# Reading a nanobody interface on glucose-6-phosphate isomerase

The surface covered by this nanobody is a stretch of β-strands with exposed aromatic and aliphatic side chains, bordered by charged residues and an N-terminal loop. It belongs to a glucose-6-phosphate isomerase from the Parcubacteria group, possibly one domain of the protein. All structures here are models, and every verdict on binding is a prediction computed from them rather than a measurement.

Target sequence: MEVKTQLKNEKPDIKRSLKELRSVLYDQEWYKKAKNFIVYYVWRGVKKEGDLRYDITIIPPKMLGKEFPKTKGHKHLNNFQELITVLEGQAFYLSQWGKKNKINKIQVVKARKGDWIIMPANCDHLTINPAKKRLVMANWLSKKCKSDYSLFEKYQGAGYYYTKTGWLKNRNYAKITKLRFKKPLKSSPKNLDFLKK

Starting nanobody: QVKLQESGGGLVQPGGSLRLSCASSVPLSRFYGLGWYRQAPGKQRELVAGILGRSIIKYADSVKGRFTISRDDAKNTVFLQMNSLTTEDTAVYYCNAKRLGDEGEEDYWGQGTQVTVSS

Co-folded model of the target and the binder:
Amino acid sequence: MEVKTQLKNEKPDIKRSLKELRSVLYDQEWYKKAKNFIVYYVWRGVKKEGDLRYDITIIPPKMLGKEFPKTKGHKHLNNFQELITVLEGQAFYLSQWGKKNKINKIQVVKARKGDWIIMPANCDHLTINPAKKRLVMANWLSKKCKSDYSLFEKYQGAGYYYTKTGWLKNRNYAKITKLRFKKPLKSSPKNLDFLKK
Amino acid sequence: QVKLQESGGGLVQPGGSLRLSCASSVPLSRFYGLGWYRQAPGKQRELVAGILGRSIIKYADSVKGRFTISRDDAKNTVFLQMNSLTTEDTAVYYCNAKRLGDEGEEDYWGQGTQVTVSS
Repeated sequence: MEVKTQLKNEKPDIKRSLKELRSVLYDQEWYKKAKNFIVYYVWRGVKKEGDLRYDITIIPPKMLGKEFPKTKGHKHLNNFQELITVLEGQAFYLSQWGKKNKINKIQVVKARKGDWIIMPANCDHLTINPAKKRLVMANWLSKKCKSDYSLFEKYQGAGYYYTKTGWLKNRNYAKITKLRFKKPLKSSPKNLDFLKK
Repeated sequence: QVKLQESGGGLVQPGGSLRLSCASSVPLSRFYGLGWYRQAPGKQRELVAGILGRSIIKYADSVKGRFTISRDDAKNTVFLQMNSLTTEDTAVYYCNAKRLGDEGEEDYWGQGTQVTVSS
């Protein structure tokens, strides 16, 4: 699908600092001594198509103590889906379903340059950069999409952390099911109507 | 530490072409953004063309279809191919590179190269 490119700002619209991620970090002891820095950057609306916007996210490979760099994580209000592709580097896309401190399903999609991911509705999700080089990714999503950060803020992140020693359970959840791993799509969907709701 | 050096400017007749080069003292992969800006006398500096990451390219409307930005990572060089030039393209052209620092974006600028389109 070809989409007309619109001129956008050269500066990022969002700069997420380490301080802003404090509530979701695995390595709290490291955080107490760490100097603040920007964990990831977002450019919103680099392209547009009707009610859809195309955002760019860059996550440098700087570790969060023992944990790999990640987005803060959220759930989309009003059940909007999201279409994601990796432009540079590698990503782990974690999504989870549950109620309060009980996780009934949690999955990870491992993706690399050229892979596509449909982020489902009704899940809390985040992106991890597991590599030693930067992650550059793009998202198609509705301009009407709003984010709810409250679950991850309350329970200190997702049900698992990705660390130097691998996946570790987040003990702030009373129930966590086993991680499932799913494969990404190898090409984009032909149209984006499923993102409009 | 980061140094950018432009070259390739000069005097050209309307309808002509020029190719600008910007040599970087460090690998281009250290930057998240690369671009060309221009400033005509009495005007504000404006974006001409840019690359976000490795592949997201944008152009000012006034140059779209006539100018092409590109990069050669092996040579640490960014290019601006300028075709079908008009007198409205007369300006000093500046190379810009953007890096993600710990406290935000860091901008680096070259010294500029003059492009003059005149019969």

Residues are numbered sequentially along each chain, without an antibody numbering scheme. Mutations are always in the binder, and each candidate is compared with its parent, the leading design at that point.

At the start, the binder's Tyr32 (CDR1), Leu52 and Ile56 (CDR2) and Leu100 (CDR3) cover a hydrophobic patch that includes target Tyr41, Trp43, Ile56 and Ile58. Salt bridges join binder Arg54, Asp102 and Glu105 to target Glu88, Lys62 and Lys15, respectively.

## Candidate 1

What happens with Leu52Thr and Arg54Lys in CDR2, plus Gly104Tyr in CDR3?

Prediction: The candidate ranks far worse. In the parent, Leu52 rests on target Trp43 and Ile56, Arg54 pairs with target Glu88, and Gly104 grazes target Ile38 and Tyr41. The candidate has no reliable placement, so its contacts are unknown. Threonine offers less hydrophobic surface and tyrosine adds bulk, but the effects cannot be separated.

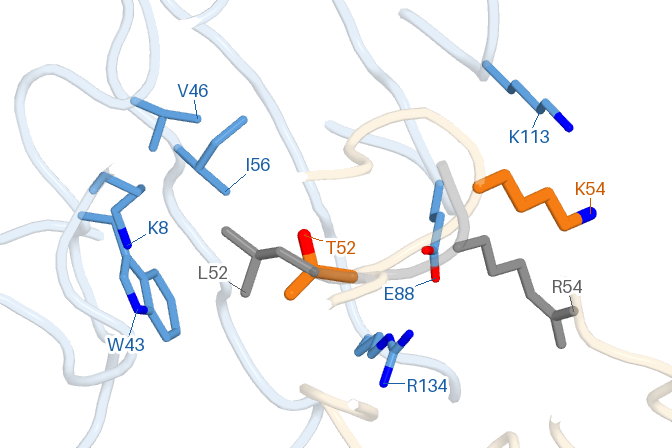
Leu52Thr and Arg54Lys laid onto the parent's pose near target Trp43, Ile56 and Glu88, with old side chains gray, new ones orange and target residues blue. These views use one predicted model apiece and draw its polar contacts as dashes; the discussion ignores those that don't recur across predictions.

## Candidate 2

How does CDR3 take Gly101Trp and Gly104Ser?

Prediction: This pair ranks worse, and the model cannot place it with confidence. The parent's Gly101 hydrogen-bonds through its backbone to target Tyr41. Glycine permits turns that other residues resist, so replacing two may distort the loop.

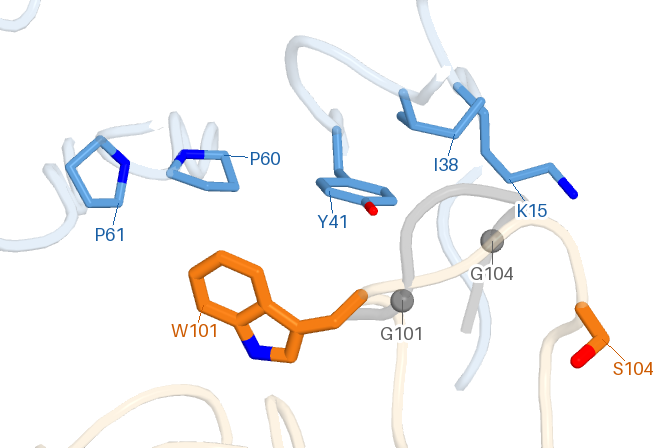
Gly101Trp and Gly104Ser beside target Ile38, Tyr41 and Pro60.

## Candidate 3

What follows from Ile56Thr in CDR2 and Asp102Glu in CDR3?

Prediction: Together they rank far worse, leaving the binding mode uncertain. Binder Ile56 lies against target Ile56 and Leu87, a nonpolar setting that may suit threonine poorly. Asp102 bonds backbone to backbone with target Ile38 and pairs with target Lys62. Glutamate keeps the charge, but its extra length could upset that geometry.

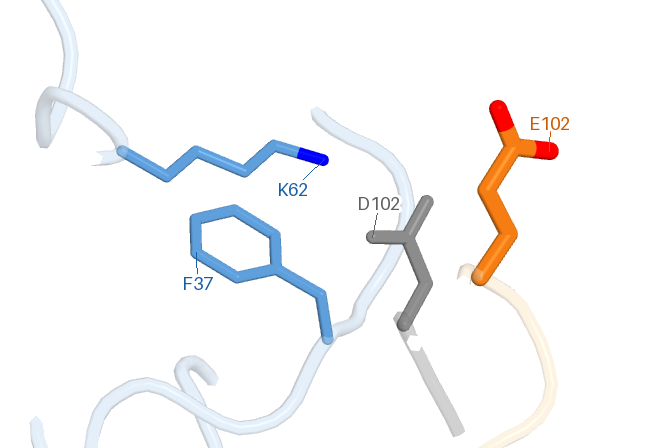
Asp102Glu laid onto the parent's pose near target Phe37 and Lys62.

## Candidate 4

Where do Ser29Arg in CDR1 and Gly104Leu in CDR3 lead?

Prediction: The result ranks far worse, and no dependable complex emerges. Ser29 lies at the edge of target Arg134, which might repel another arginine. Leucine may also restrict the loop at position 104.

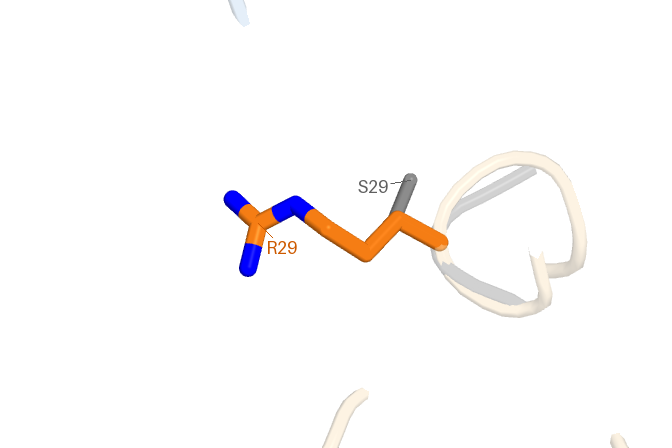
Ser29Arg, with no target residue close enough to be drawn.

## Candidate 5

What is the effect of Lys58Glu in CDR2 and Glu105Gln in CDR3?

Prediction: The design ranks far worse than its parent. Lys58 leans on target Leu7, while Glu105 meets target Pro12 and pairs with target Lys15. Neutral glutamine cannot keep that salt bridge, and glutamate reverses the charge at 58. With no trustworthy pose, either remains a suspect.

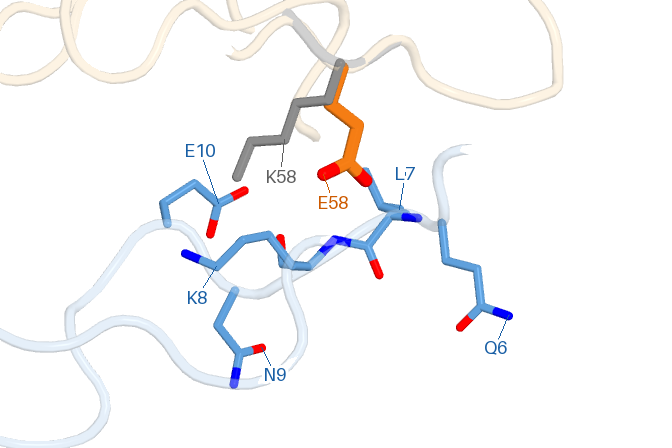
Lys58Glu laid onto the parent's pose near target Leu7, Lys8 and Glu10.

## Candidate 6

How do Leu52Met in CDR2 and Asp102Tyr in CDR3 fare?

Prediction: They rank far worse and leave the placement unresolved. Methionine remains hydrophobic, though it is more flexible than the leucine against target Trp43. Tyrosine removes the charge facing target Lys62, plausibly the costlier change.

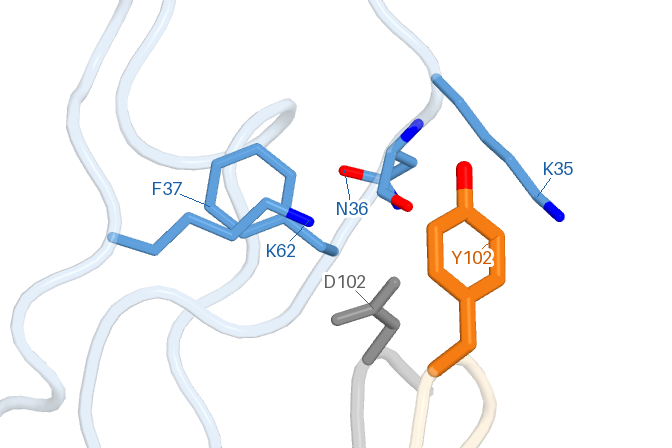
Asp102Tyr laid onto the parent's pose near target Phe37 and Lys62.

## Candidate 7

What comes of Phe31His in CDR1 with Gly104Tyr in CDR3?

Prediction: This combination ranks far worse, with no convincing pose. Phe31 bonds to target Arg134 through its backbone, which histidine could also do, so that contact does not explain the result. The tyrosine recurs from candidate 1, casting suspicion on position 104.

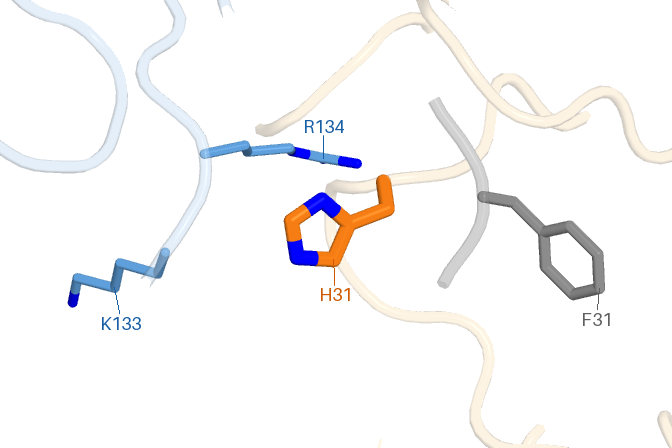
Phe31His laid onto the parent's pose near target Lys133 and Arg134.

## Candidate 8

And Ile56Arg in CDR2 with Gly104Asn in CDR3?

Prediction: Again the candidate ranks far worse and cannot be placed reliably. Arginine brings charge to a position facing target Ile56 and Leu87. Tyrosine, serine, leucine and asparagine at 104 have now all accompanied losses, suggesting a need for glycine, although none was tested alone.

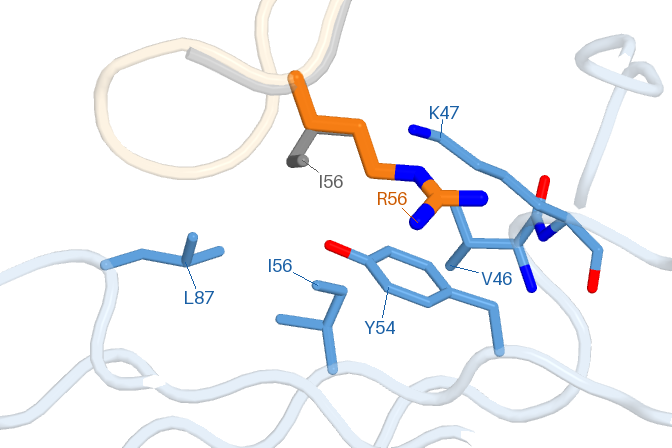
Ile56Arg laid onto the parent's pose near target Lys47, Ile56 and Leu87.

## Candidate 9

What do Gly53Gln and Tyr59Asp do in CDR2?

Prediction: The pair ranks worse. Where glycine made only faint contact, Gln53 hydrogen-bonds to target Glu88 and Arg134 and touches target Val136. Position 59 still only brushes target Leu7. Meanwhile, binder Phe31 and Arg54 lose their backbone bonds to target Arg134 and Glu88, so the new bonds may simply displace old ones. The starting design remains the parent.

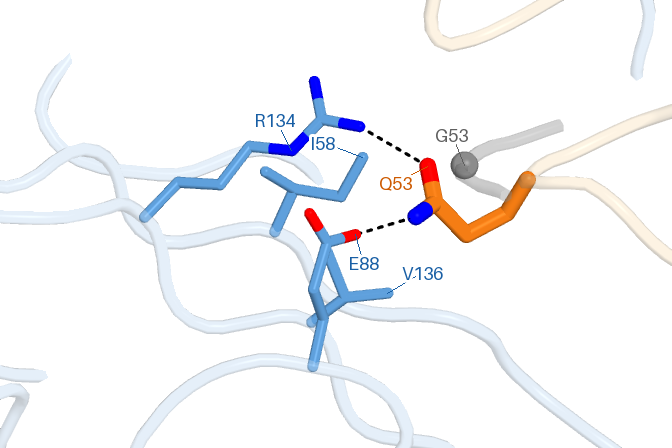
Gly53Gln near target Glu88, Arg134 and Val136.

## Candidate 10

How does the binder respond to Lys58Trp in CDR2 and Glu103Asn in CDR3?

Prediction: It ranks better, and both mutations carry forward. Lysine reached target Leu7, whereas the broad tryptophan ring also covers target Thr5 and Gln6. Position 103 remains peripheral, near target Ile38. Wider coverage of the N-terminal loop is the likelier explanation, though the mutations are not separated.

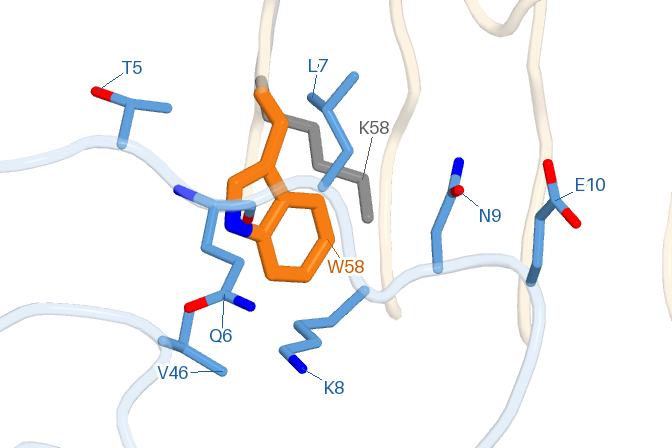
Lys58Trp beside target Thr5, Gln6 and Leu7.

## Candidate 11

What happens when CDR2 receives Leu52Ile, Gly53Leu and Arg54Val?

Prediction: The trio ranks better and becomes the parent. The binder settles a little differently: Leu53 takes over target Trp43 and Ile56 from position 52, and Ile52 turns to target Leu7 and Glu10. Val54 gives up the salt bridge to target Glu88 and rests on target Val136, while binder Ile56 loses its hydrophobic contacts.

Binder Ser29 and Tyr32 gain hydrogen bonds to target Arg134 and the Glu10 backbone, respectively. Nonpolar packing, helped by these bonds, appears to outweigh the lost ion pair.

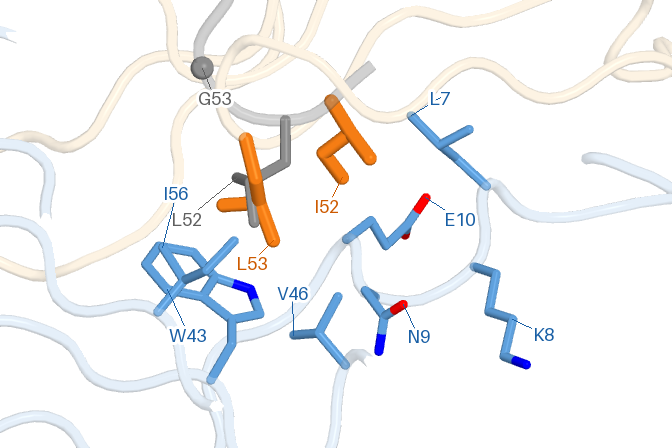
Leu52Ile and Gly53Leu among target Leu7, Glu10, Trp43 and Ile56.

## Candidate 12

What results from Gly50Tyr in CDR2 and Glu105Met in CDR3?

Prediction: This candidate ranks far worse and is set aside. Gly50 only skimmed target Leu7; Tyr50 presses against target Glu10, and the binder moves, losing hydrogen bonds from Phe31 and Tyr32. Met105 keeps the contact with target Pro12 but cannot pair with target Lys15. As in candidate 5, removing this acid accompanies a large loss, though crowding by tyrosine could also contribute.

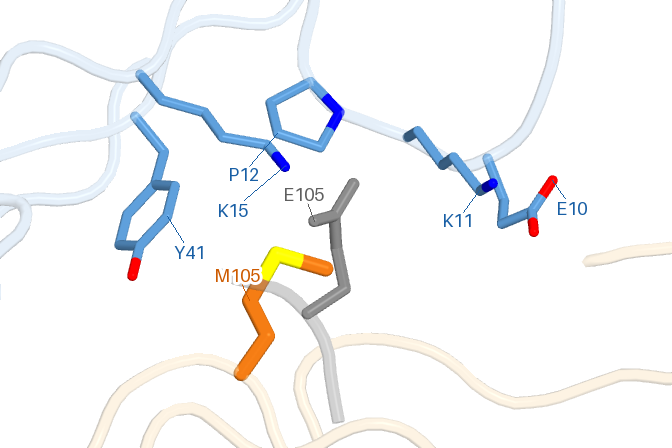
Glu105Met near target Pro12 and Lys15.

## Candidate 13

How do Arg99Glu and Asn103Arg play out in CDR3?

Prediction: They rank better, and both are kept. Position 99 has no lasting target contact before or after, and position 103 remains just within reach of target Ile38, so direct contacts do not explain the gain. Elsewhere, binder Gly104 gains a backbone bond to target Tyr41, and binder Tyr32 trades its bond to target Glu10 for contact with target Ile58. The effect may come through loop shape.

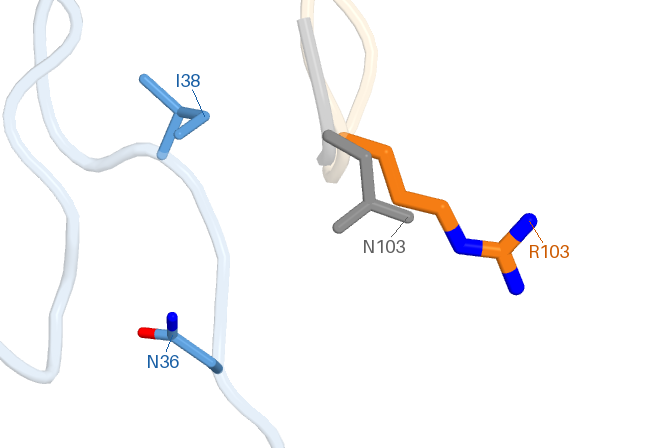
Asn103Arg near target Asn36 and Ile38.

## Candidate 14

What about Phe31Glu in CDR1 and Val54Gln in CDR2?

Prediction: The design ranks far worse, so the parent stays. The nanobody docks in another orientation. Position 31 leaves target Arg134 for Lys47, and position 54 leaves target Val136 for Leu7 and Glu10. Losing a ring and a compact nonpolar side chain may undermine the previous arrangement.

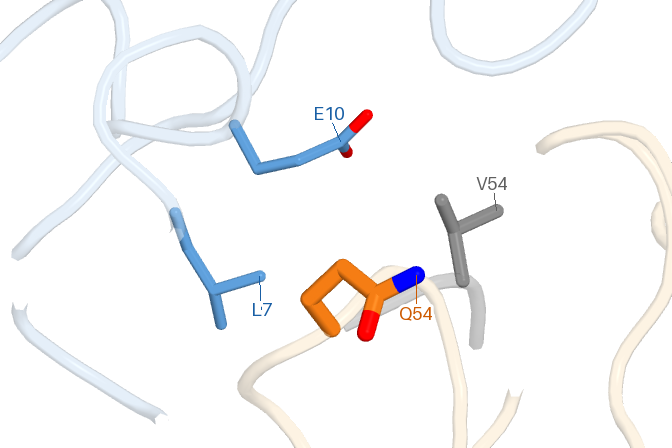
Val54Gln near target Leu7 and Glu10, with the parent laid onto the new pose.

## Candidate 15

What do Ser55Asp and Trp58Arg bring to CDR2?

Prediction: The candidate ranks better, and both mutations are retained. Ser55 had marginal contact with target Leu87, and Asp55 has no steady partner. Arg58 keeps tryptophan's contact with target Leu7, lies along target Lys8, and hydrogen-bonds to that residue's backbone and to target Asn9. Binder Tyr32 also regains its bond to target Glu10. These bonds plausibly outweigh the like charges of Arg58 and target Lys8.

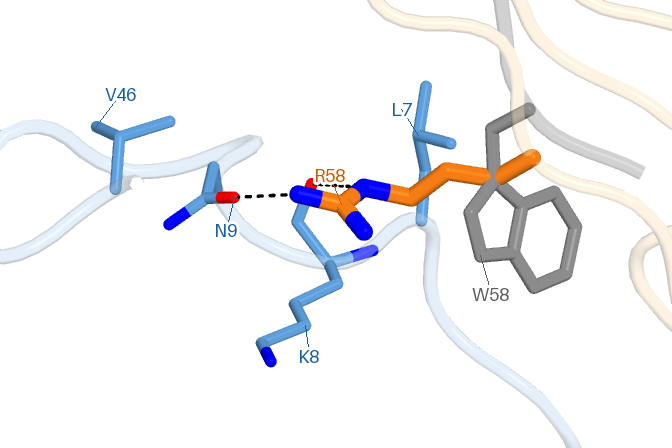
Trp58Arg beside target Leu7, Lys8 and Asn9.

## The resulting design

Candidate 15 is the best overall, ranking far better than the start with a confidently predicted interface. It carries Leu52Ile, Gly53Leu, Arg54Val, Ser55Asp, Lys58Arg, Arg99Glu and Glu103Arg.

Final nanobody: QVKLQESGGGLVQPGGSLRLSCASSVPLSRFYGLGWYRQAPGKQRELVAGIILVDIIRYADSVKGRFTISRDDAKNTVFLQMNSLTTEDTAVYYCNAKELGDRGEEDYWGQGTQVTVSS

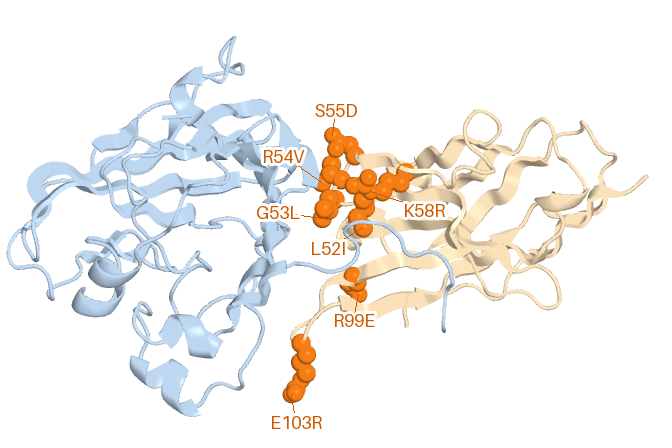
The final complex, with the target pale blue, the binder pale orange and side chains that differ from the start as orange spheres.

## What this target wants from a binder

The predictions favor hydrophobic cover over the strands: binder Tyr32, Leu53 and Leu100 around target Trp43, with a compact valine at 54 against target Val136. Along the target's N-terminal loop, they favor Ile52 against Leu7 and a long hydrogen-bond donor, arginine, at 58. Framework residues Arg45 and Leu47 add backbone bonds to that loop, and binder Lys98 pairs with target Glu10.

In CDR3, the models favor Asp102 and Glu105 facing target Lys62 and Lys15, and glycines at 101 and 104, whose backbones bond to target Tyr41. They disfavor designs that replace those acids or glycines, add bulk at 50, or put polar residues in place of Phe31, Ile56 or Val54. Because every mutation came with others, these preferences remain inferences from combinations.